# An antibody on ExbD, mutation by mutation

The surface this antibody covers is made of a helix, the loop leading into it and a nearby strand. It belongs to the biopolymer transporter ExbD from Actinomycetota. All structures and binding effects described here come from prediction, not measurement.

Target sequence: MPERYDLRAMQYGPDPMMFFEDTFNRISAELNPGQEATVVVNPEKMNEPVAQIANLAEASGLSVIMVRETASDEAVIEVKKRAA

Starting antibody variable domains: VH: DVQLQESGPSLVKPSQTLSLTCSVTGDSITSDAWSWIRKFPGNRLEYMGYVYPSGNALYNPSLKSRISITRDTSKNQYYLDLNSVTTEDTATYYCANLNLDYWGQGTLVTVSA VL: DIVLTQSPATLSVTPGNSVSLSCRASQSVRKKLHWYQQKSHESPRLLIKAATERMSGIPSRFSGSGSGTDFTLSINSVETEDFGMYFCQQQHGVTWTFGGGTKLEIK

Here is the predicted structure of the unmutated complex.
């Protein structure tokens, strides 16, 4: 069962790259190898492209499966924790 | 510093597959995601798509039925395949990182019978 | 798709004078707009990211402004090495587009 992390209401702070780097590290630590998750973000709260945000998941041991825009204030990043 | 270099044929016949290689030096391709961009005659730029370190790629919807972007981490290279080309695919093709702050020199590909 | 309209298409200027290049988006891209320079026989170079952030190594005579739909690249005291093409690009959402370009040429 994919986990769901809805981050749209969170404060990303003055450095969204740092916020998401920390957040993907925590998500990765919570997932089991091979487990999928859906991460939902609000692109209007940051200047960085969603693709760049998703790339931080790659550095945290999560493989990016899909990035898609579902609304102007909603983008979905699907990830999978890499097998050990 | 990161350097990118495109390679491949400069002439492709219509209906064939255009295949290009980007060789990356100065860093591992697993440290970023990697893009293909093309510039048509008349100075129009088009973002074609990109590939993540894990190998998953995302494409411009206008190309999605014809495009494939892949990578080979052991060679530190990534690739563009564009199927069923026409003369309208004549362009200079660039490789770049995801954020487009590192670019290759570009390679002109002409599609002509 | 978000259309970026750059104007003017060609801008002729005497070195030493200042110029402004316009980029207008068909819908808001907030500050997710970037400016590139491409000189003859060279690859594009990122000048300004996120509407206003000058990249390292870019001369201070280049500056960007705007948000939403209206964006400007300003070049104070144009130098001979500045002639070439200038493109804007938006990265709002997951579908990215470029403007048609402004050619900066010697008057």
């Amino acid at each position: 069962m994919p986990e769901r992390y809805d981050l749209r209401a969170m404060q990303y702070g003055p450095d969204p790259m740092m916020f998401f780097e920390d957040t993907f590290n925590r998500i990765s630590a919570e997932l089991n190898p091979g487990q999928e998750a859906t991460v939902v973000v609000n692109p209007e709260k940051m200047n960085e492209p969603v693709a760049q945000i998703a790339n931080l998941a790659e550095a945290s041991g999560l493989s990016v499966i899909m990035v898609r825009e579902t609304a102007s204030d909603e983008a979905v990043i699907e990830v999978k924790k890499r097998a050990a | 510093d990161v350097q990118l270099q495109e390679s491949g044929p400069s002439l492709v016949k219509p209906s064939q597959t255009l295949s290009l290689t980007c060789s990356v030096t100065g860093d591992s391709i697993t440290s970023d995601a990697w893009s293909w961009i093309r510039k048509f005659p008349g100075n129009r730029l088009e973002y074609m798509g990109y590939v993540y370190p894990s190998g998953n790629a995302l494409y411009n919807p206008s190309l999605k039925s014809r495009i494939s972007i892949t990578r080979d981490t052991s060679k530190n290279q990534y690739y563009l395949d564009l199927n069923s080309v026409t003369t309208e695919d004549t362009a200079t093709y660039y490789c770049a990182n995801l954020n487009l702050d590192y670019w290759g020199q570009g390679t002109l590909v002409t599609v002509s019978a | 798709d978000i259309v970026l309209t750059q104007s003017p298409a060609t801008l002729s200027v005497t070195p030493g004078n200042s110029v402004s290049l316009s980029c207008r988006a068909s819908q808001s891209v907030r500050k997710k707009l970037h400016w590139y320079q491409q000189k003859s026989h060279e690859s594009p170079r990122l000048l300004i990211k996120a509407a206003t952030e000058r990249m390292s190594g870019i001369p201070s005579r280049f500056s960007g402004s705007g948000s939403g739909t209206d964006f400007t690249l300003s070049i104070n005291s144009v130098e001979t090495e500045d002639f070439g093409m200038y493109f804007c690009q938006q990265q709002h959402g997951v579908t990215w587009t470029f403007g048609g370009g402004t050619k900066l040429e010697i008057k």

Numbering is sequential along each chain. Antibody residues are marked heavy or light, and unmarked residues belong to ExbD. Each mutant is made from the best design so far, the template, and compared with it.

## Methionine in place of heavy Tyr52, arginine in place of heavy Pro53, glycine in place of light Lys31

Heavy Tyr52 hydrogen-bonds to the Ala51 backbone and rests against Ala54, Asn55, Glu58 and Val64. Heavy Pro53 touches Glu58, and light Lys31 touches Asn47.

The predicted interaction with the target suffers badly, and no reliable binding arrangement emerges. Trading a ring and a rigid proline for flexible side chains may loosen the heavy-chain loop, though no single mutation can be blamed.

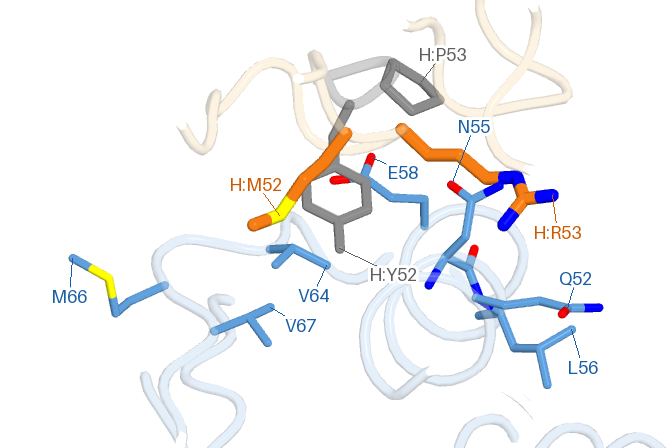
Heavy Met52 and Arg53 overlaid on the template's pose near Asn55, Glu58 and Val64, with old side chains gray, new ones orange and target residues blue. Each close-up shows one of several predicted models, with close polar atoms joined by dashes; a bond that most other predictions lack is treated as absent in the text.

## Glycine in place of light Gln91

Light Gln91 lies against Pro49, just before the helix. Without its side chain, predicted affinity decreases. The mutant's placement is uncertain, but glycine plausibly leaves Pro49 uncovered and makes the antibody loop floppier.

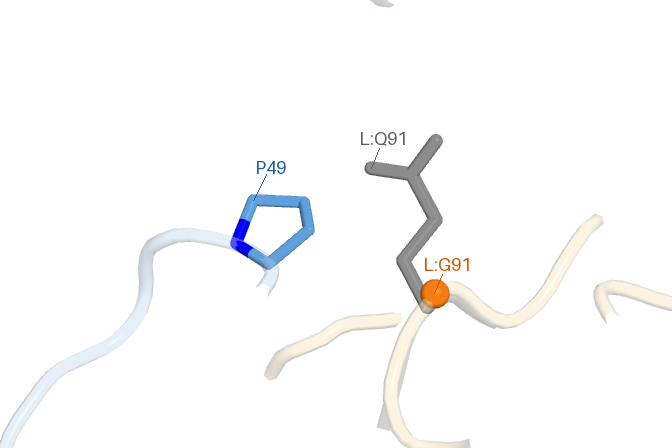
Glycine in place of light Gln91, beside Pro49.

## Arginine in place of heavy Tyr52, threonine in place of light Val94

Heavy Tyr52 spans helix and strand, while light Val94 only grazes Glu69. These substitutions greatly reduce predicted affinity, leaving no trustworthy model of the complex. Arginine is the likelier cause, since its charge would suit the nonpolar Ala54 and Val64 poorly.

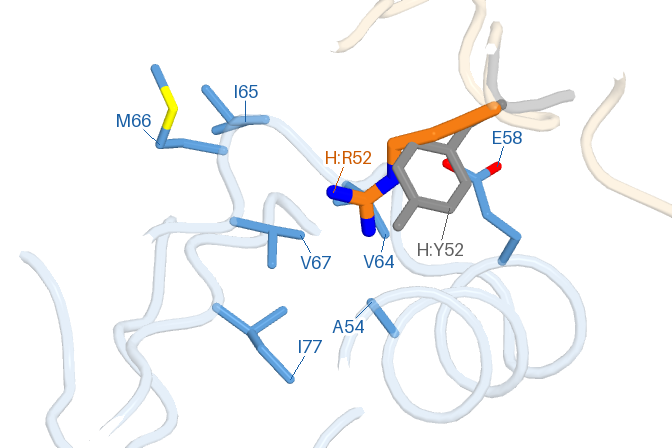
Heavy Arg52 overlaid on the template's pose near Ala54, Glu58 and Val64.

## Tryptophan in place of heavy Ser54, leucine in place of heavy Asn99

Heavy Ser54 hydrogen-bonds to Glu58 through both backbone and side chain, and touches Ser63. Heavy Asn99 meets Gln52.

With both mutations installed, the antibody is expected to be a far inferior binder. It settles into no convincing position. Two small polar residues have become larger and greasier, which may cost both fit and polar contact.

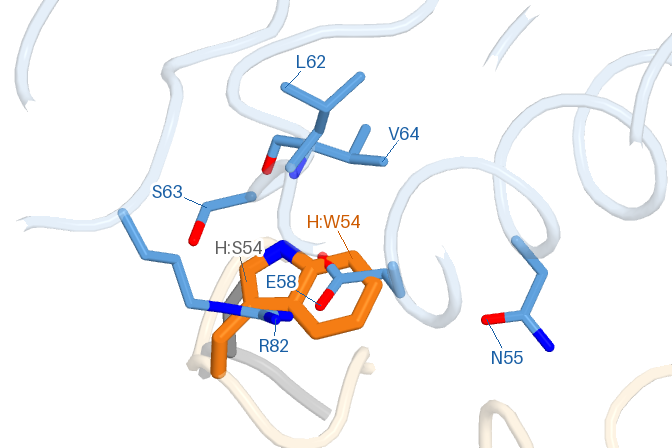
Heavy Trp54 overlaid on the template's pose near Glu58, Ser63 and Val64.

## Lysine in place of light His92, leucine in place of light Val94

Light His92 has no lasting target contact, and light Val94 just brushes Glu69. The predicted interaction benefits, and this mutant becomes the template.

Light Leu94 reaches Val67 and Arg68, and the backbone of light Gly93 gains a hydrogen bond to Glu69. Light Lys92 still holds nothing steadily. Leucine's longer reach is the natural explanation, although lysine could help on this acidic protein.

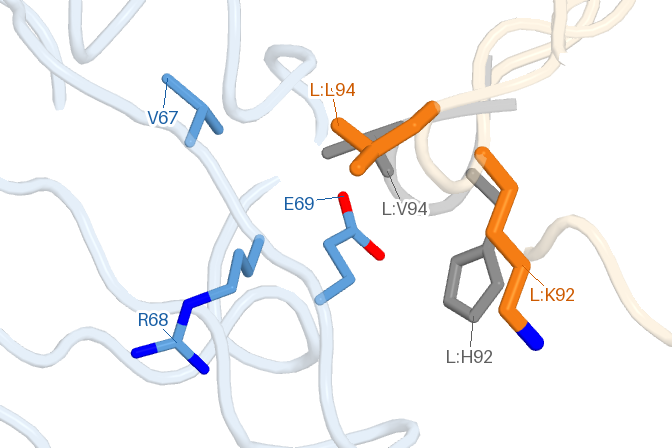
Light Leu94 and Lys92, with Val67, Arg68 and Glu69.

## Glycine in place of light Arg30

Light Arg30 leans on Glu44 and hydrogen-bonds to its backbone. With the arginine gone, affinity will probably increase, according to the prediction, and light Gly30 joins the template.

The glycine makes no steady contact, so the contacts don't explain the gain. Perhaps holding a long, flexible arginine here costs more than it returns.

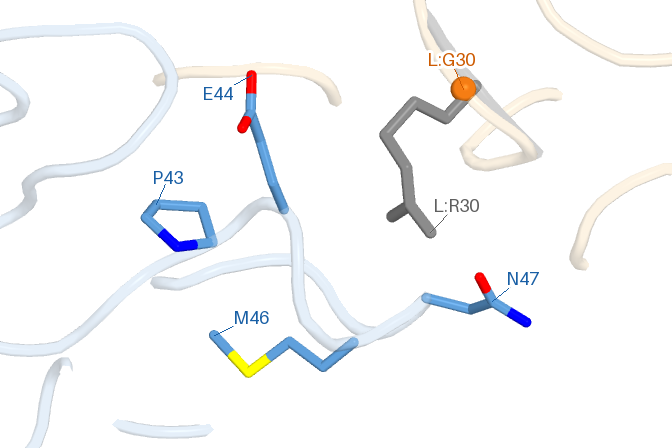
Glycine in place of light Arg30, near Pro43, Glu44 and Asn47.

## Valine in place of light Leu94, phenylalanine in place of light Trp96

Light Leu94 sits on Val67 and Arg68, and light Trp96 covers Pro49 and Ala51. The two substitutions reduce predicted affinity.

Valine keeps both strand contacts, but phenylalanine loses Pro49 and scarcely reaches Ala51. Heavy Leu98 also leaves Gln52. A new salt bridge from light Lys92 to Glu69, and contact between heavy Asn56 and Val64, apparently cannot make up for the smaller side chains.

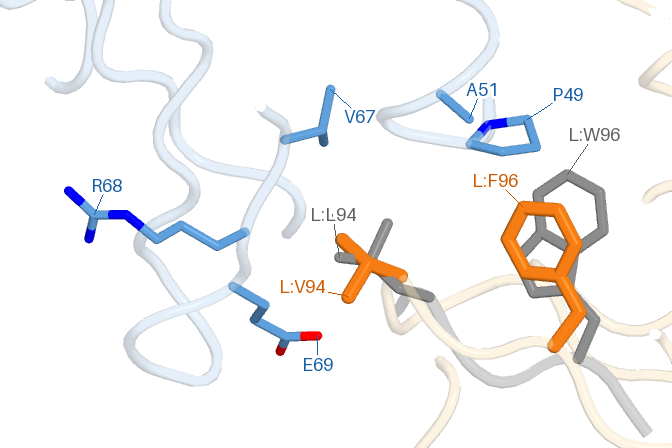
Light Val94 and Phe96, with Pro49, Ala51, Val67 and Arg68.

## Serine in place of heavy Asp32, glutamate in place of heavy Ser54

Heavy Asp32 hydrogen-bonds to Asn55, and heavy Ser54 to Glu58. With these mutations installed, the binder is predicted to be much inferior, and its position cannot be pinned down. Glutamate would bring a negative charge up against Glu58, while serine may be too short for Asn55.

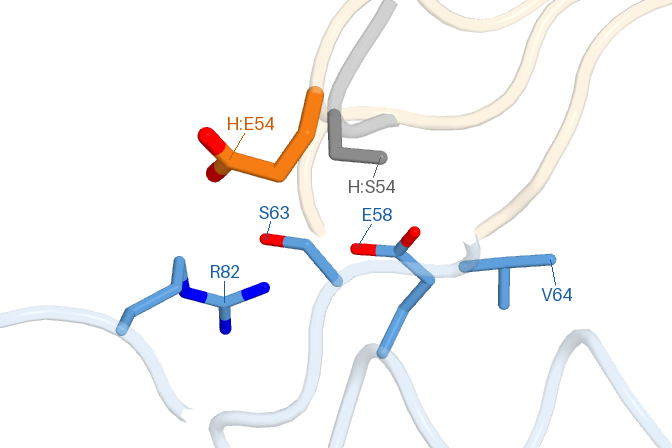
Glutamate in place of heavy Ser54, near Glu58, Ser63 and Arg82.

## Phenylalanine in place of heavy Tyr52

This removes only the hydroxyl of heavy Tyr52, which bonds to the Ala51 backbone. The modelled interaction suffers.

The ring keeps its contacts with Ala54, Asn55, Glu58, Val64 and Val67, so the missing hydrogen bond is the likely cost in this template.

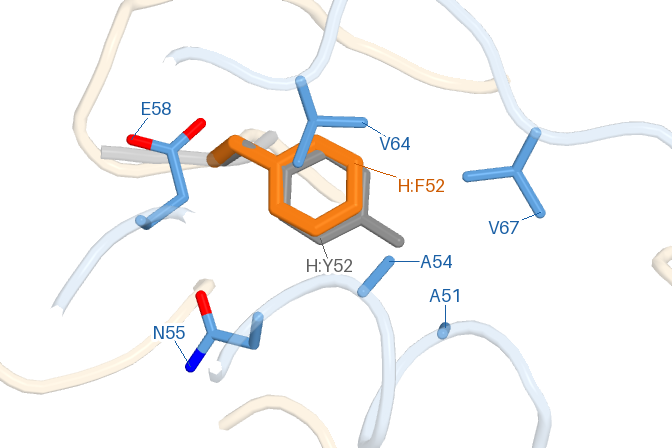
Phenylalanine in place of heavy Tyr52, among Ala51, Ala54, Asn55 and Val64.

## Phenylalanine in place of heavy Tyr52, valine in place of heavy Asn56, threonine in place of light Glu53

Heavy Tyr52 and Asn56 hydrogen-bond to the backbones of Ala51 and Val64, respectively. Light Glu53 has no regular partner. Predicted affinity increases, and all three mutations enter the template.

Heavy Phe52 now touches Ala51 instead of Glu58, heavy Val56 lies against Ile65, and heavy Ser54 picks up a bond to the Val64 backbone. Light Thr53 makes no steady contact. Light Gly93 loses its bond to Glu69, and heavy Asn99 stops packing against Gln52, though it hydrogen-bonds there.

Since phenylalanine alone is unfavorable, its companions must matter. Valine may reseat the loop, or losing a glutamate may ease repulsion from the acidic target.

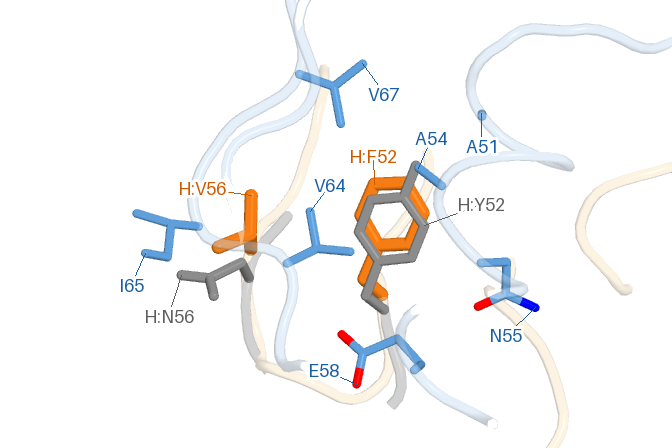
Heavy Phe52 and Val56, with Ala51, Val64, Ile65 and Val67.

## Valine in place of heavy Ser54, lysine in place of light Leu94

Heavy Ser54 now bonds to both Glu58 and Val64, and light Leu94 lies along Val67, Arg68 and Glu69. These substitutions sharply reduce predicted affinity, and no dependable pose remains. Either could be responsible: valine has no hydroxyl, and lysine puts positive charge near Arg68.

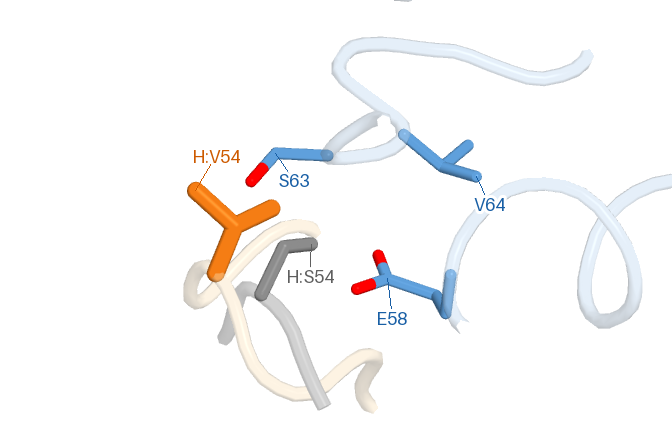
Valine in place of heavy Ser54, near Glu58, Ser63 and Val64.

## Tyrosine in place of heavy Phe52, aspartate in place of heavy Asn99, tyrosine in place of light Lys32

Heavy Phe52 bridges helix and strand, and heavy Asn99 bonds to Gln52. Light Lys32 bonds to the backbones of Pro43 and Met46 and touches Asn47. With all three installed, the antibody is expected to bind far more weakly.

Heavy Tyr52 regains the Ala51 bond, heavy Asp99 holds Gln52, and light Gly93 recovers Glu69. Light Tyr32 keeps Pro43 and Asn47 and reaches Glu48 and Pro49, but loses Met46. Meanwhile light Leu94 leaves Val67 and Arg68, and light Trp96 leaves Pro49. The light chain may be displaced, and the more negative charge may also hurt.

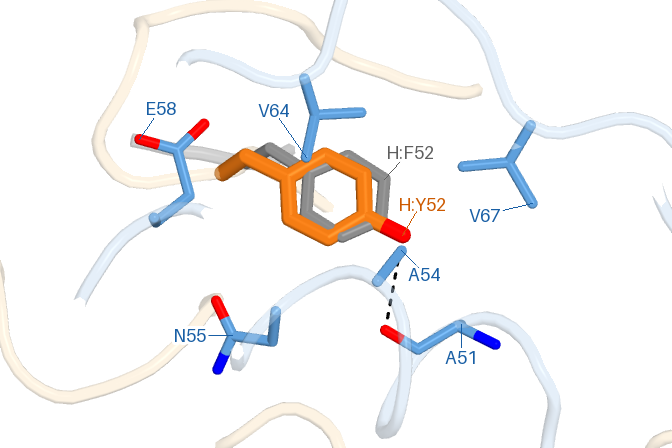
Tyrosine in place of heavy Phe52, among Ala51, Asn55, Glu58 and Val64.

## Valine in place of light Leu94

Light Leu94 covers the strand from Val67 to Glu69. The predicted interaction suffers with valine, which makes no lasting contact here. This single mutation isolates leucine's contribution and suggests that its extra carbon secures the strand.

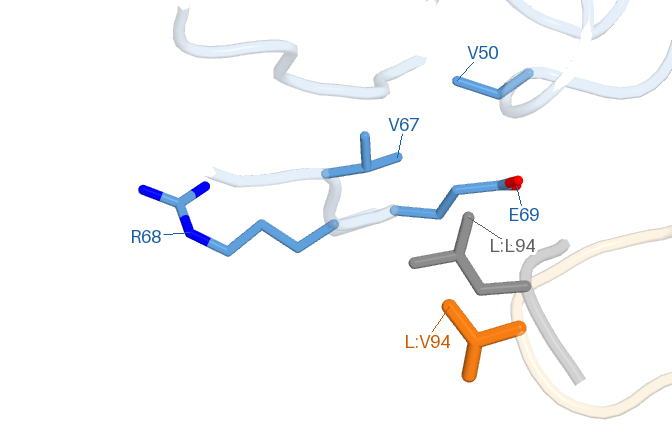
Valine in place of light Leu94, near Val67, Arg68 and Glu69.

## Tyrosine in place of heavy Ser54

Heavy Ser54 nestles among Glu58, Ser63 and Val64. With tyrosine there, predicted affinity falls steeply.

Tyrosine keeps the backbone bond to Glu58 and reaches Arg82, but loses serine's other contacts. Heavy Gly55 and Val56 form new backbone bonds, while heavy Phe52 shifts from Ala51 to Glu58 and light Trp96 loses Pro49. The site seems to need a small hydrogen-bonding side chain, consistent with the tryptophan, glutamate and valine mutants.

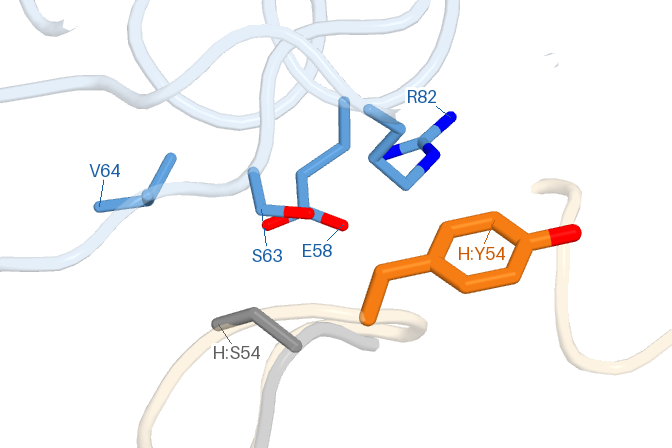
Tyrosine in place of heavy Ser54, with Glu58, Ser63, Val64 and Arg82.

## Leucine in place of light Lys32, tryptophan in place of light Leu94

Light Lys32 holds the backbones of Pro43 and Met46, and light Leu94 holds the strand. The pair of substitutions greatly reduces predicted affinity.

Light Leu32 touches Asn47, Glu48 and Pro49 but forms neither hydrogen bond. Light Trp94 keeps Arg68 and Glu69 but loses Val67, and light Trp96 again loses Pro49. Missing polar bonds and excess bulk may both contribute.

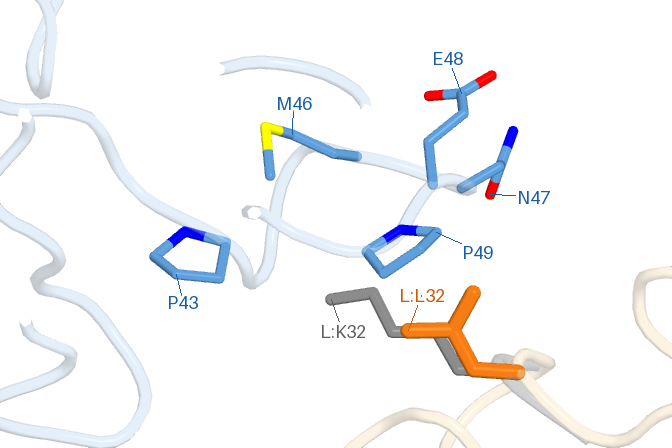
Leucine in place of light Lys32, near Pro43, Met46, Asn47 and Pro49.

## What ExbD wants from a binder

The best design overall carries heavy Phe52 and Val56 with light Gly30, Thr53, Lys92 and Leu94. Its modelled interface is confident, and its predicted binding is far better than the starting antibody's.

Its sequence: VH: DVQLQESGPSLVKPSQTLSLTCSVTGDSITSDAWSWIRKFPGNRLEYMGYVFPSGVALYNPSLKSRISITRDTSKNQYYLDLNSVTTEDTATYYCANLNLDYWGQGTLVTVSA VL: DIVLTQSPATLSVTPGNSVSLSCRASQSVGKKLHWYQQKSHESPRLLIKAATTRMSGIPSRFSGSGSGTDFTLSINSVETEDFGMYFCQQQKGLTWTFGGGTKLEIK

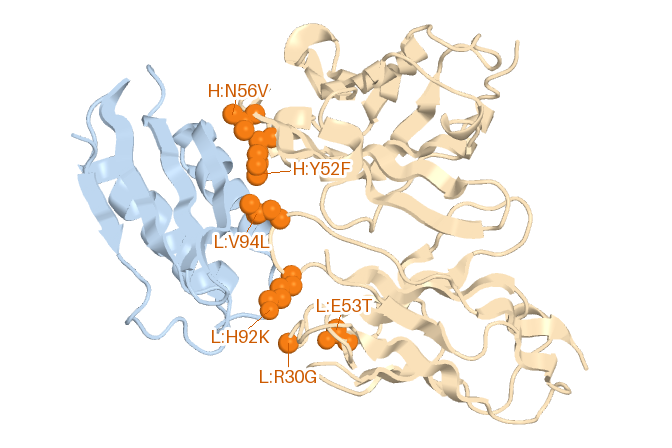
The final complex, with ExbD pale blue, the antibody pale orange and side chains that differ from the start as orange spheres.

Between helix and strand, the predictions favor an aromatic ring at heavy 52 and a small serine at heavy 54, bonded to Glu58 and Val64. Phenylalanine is favored over tyrosine only in company with heavy Val56 and light Thr53. Along the strand they favor leucine at light 94, and over Pro49 they favor keeping light Gln91. Light Arg30 is better replaced by glycine.

Combined mutations give weaker support for keeping tryptophan at light 96, lysine at light 32 for the loop backbone, and heavy Asp32 and Asn99 for the helix's polar side chains.

The predictions argue against flexible or charged replacements for the heavy 52 ring, and against bulk, negative charge or a missing hydroxyl at heavy 54. They also discourage shortening light 94 and, less certainly, making it charged or very large.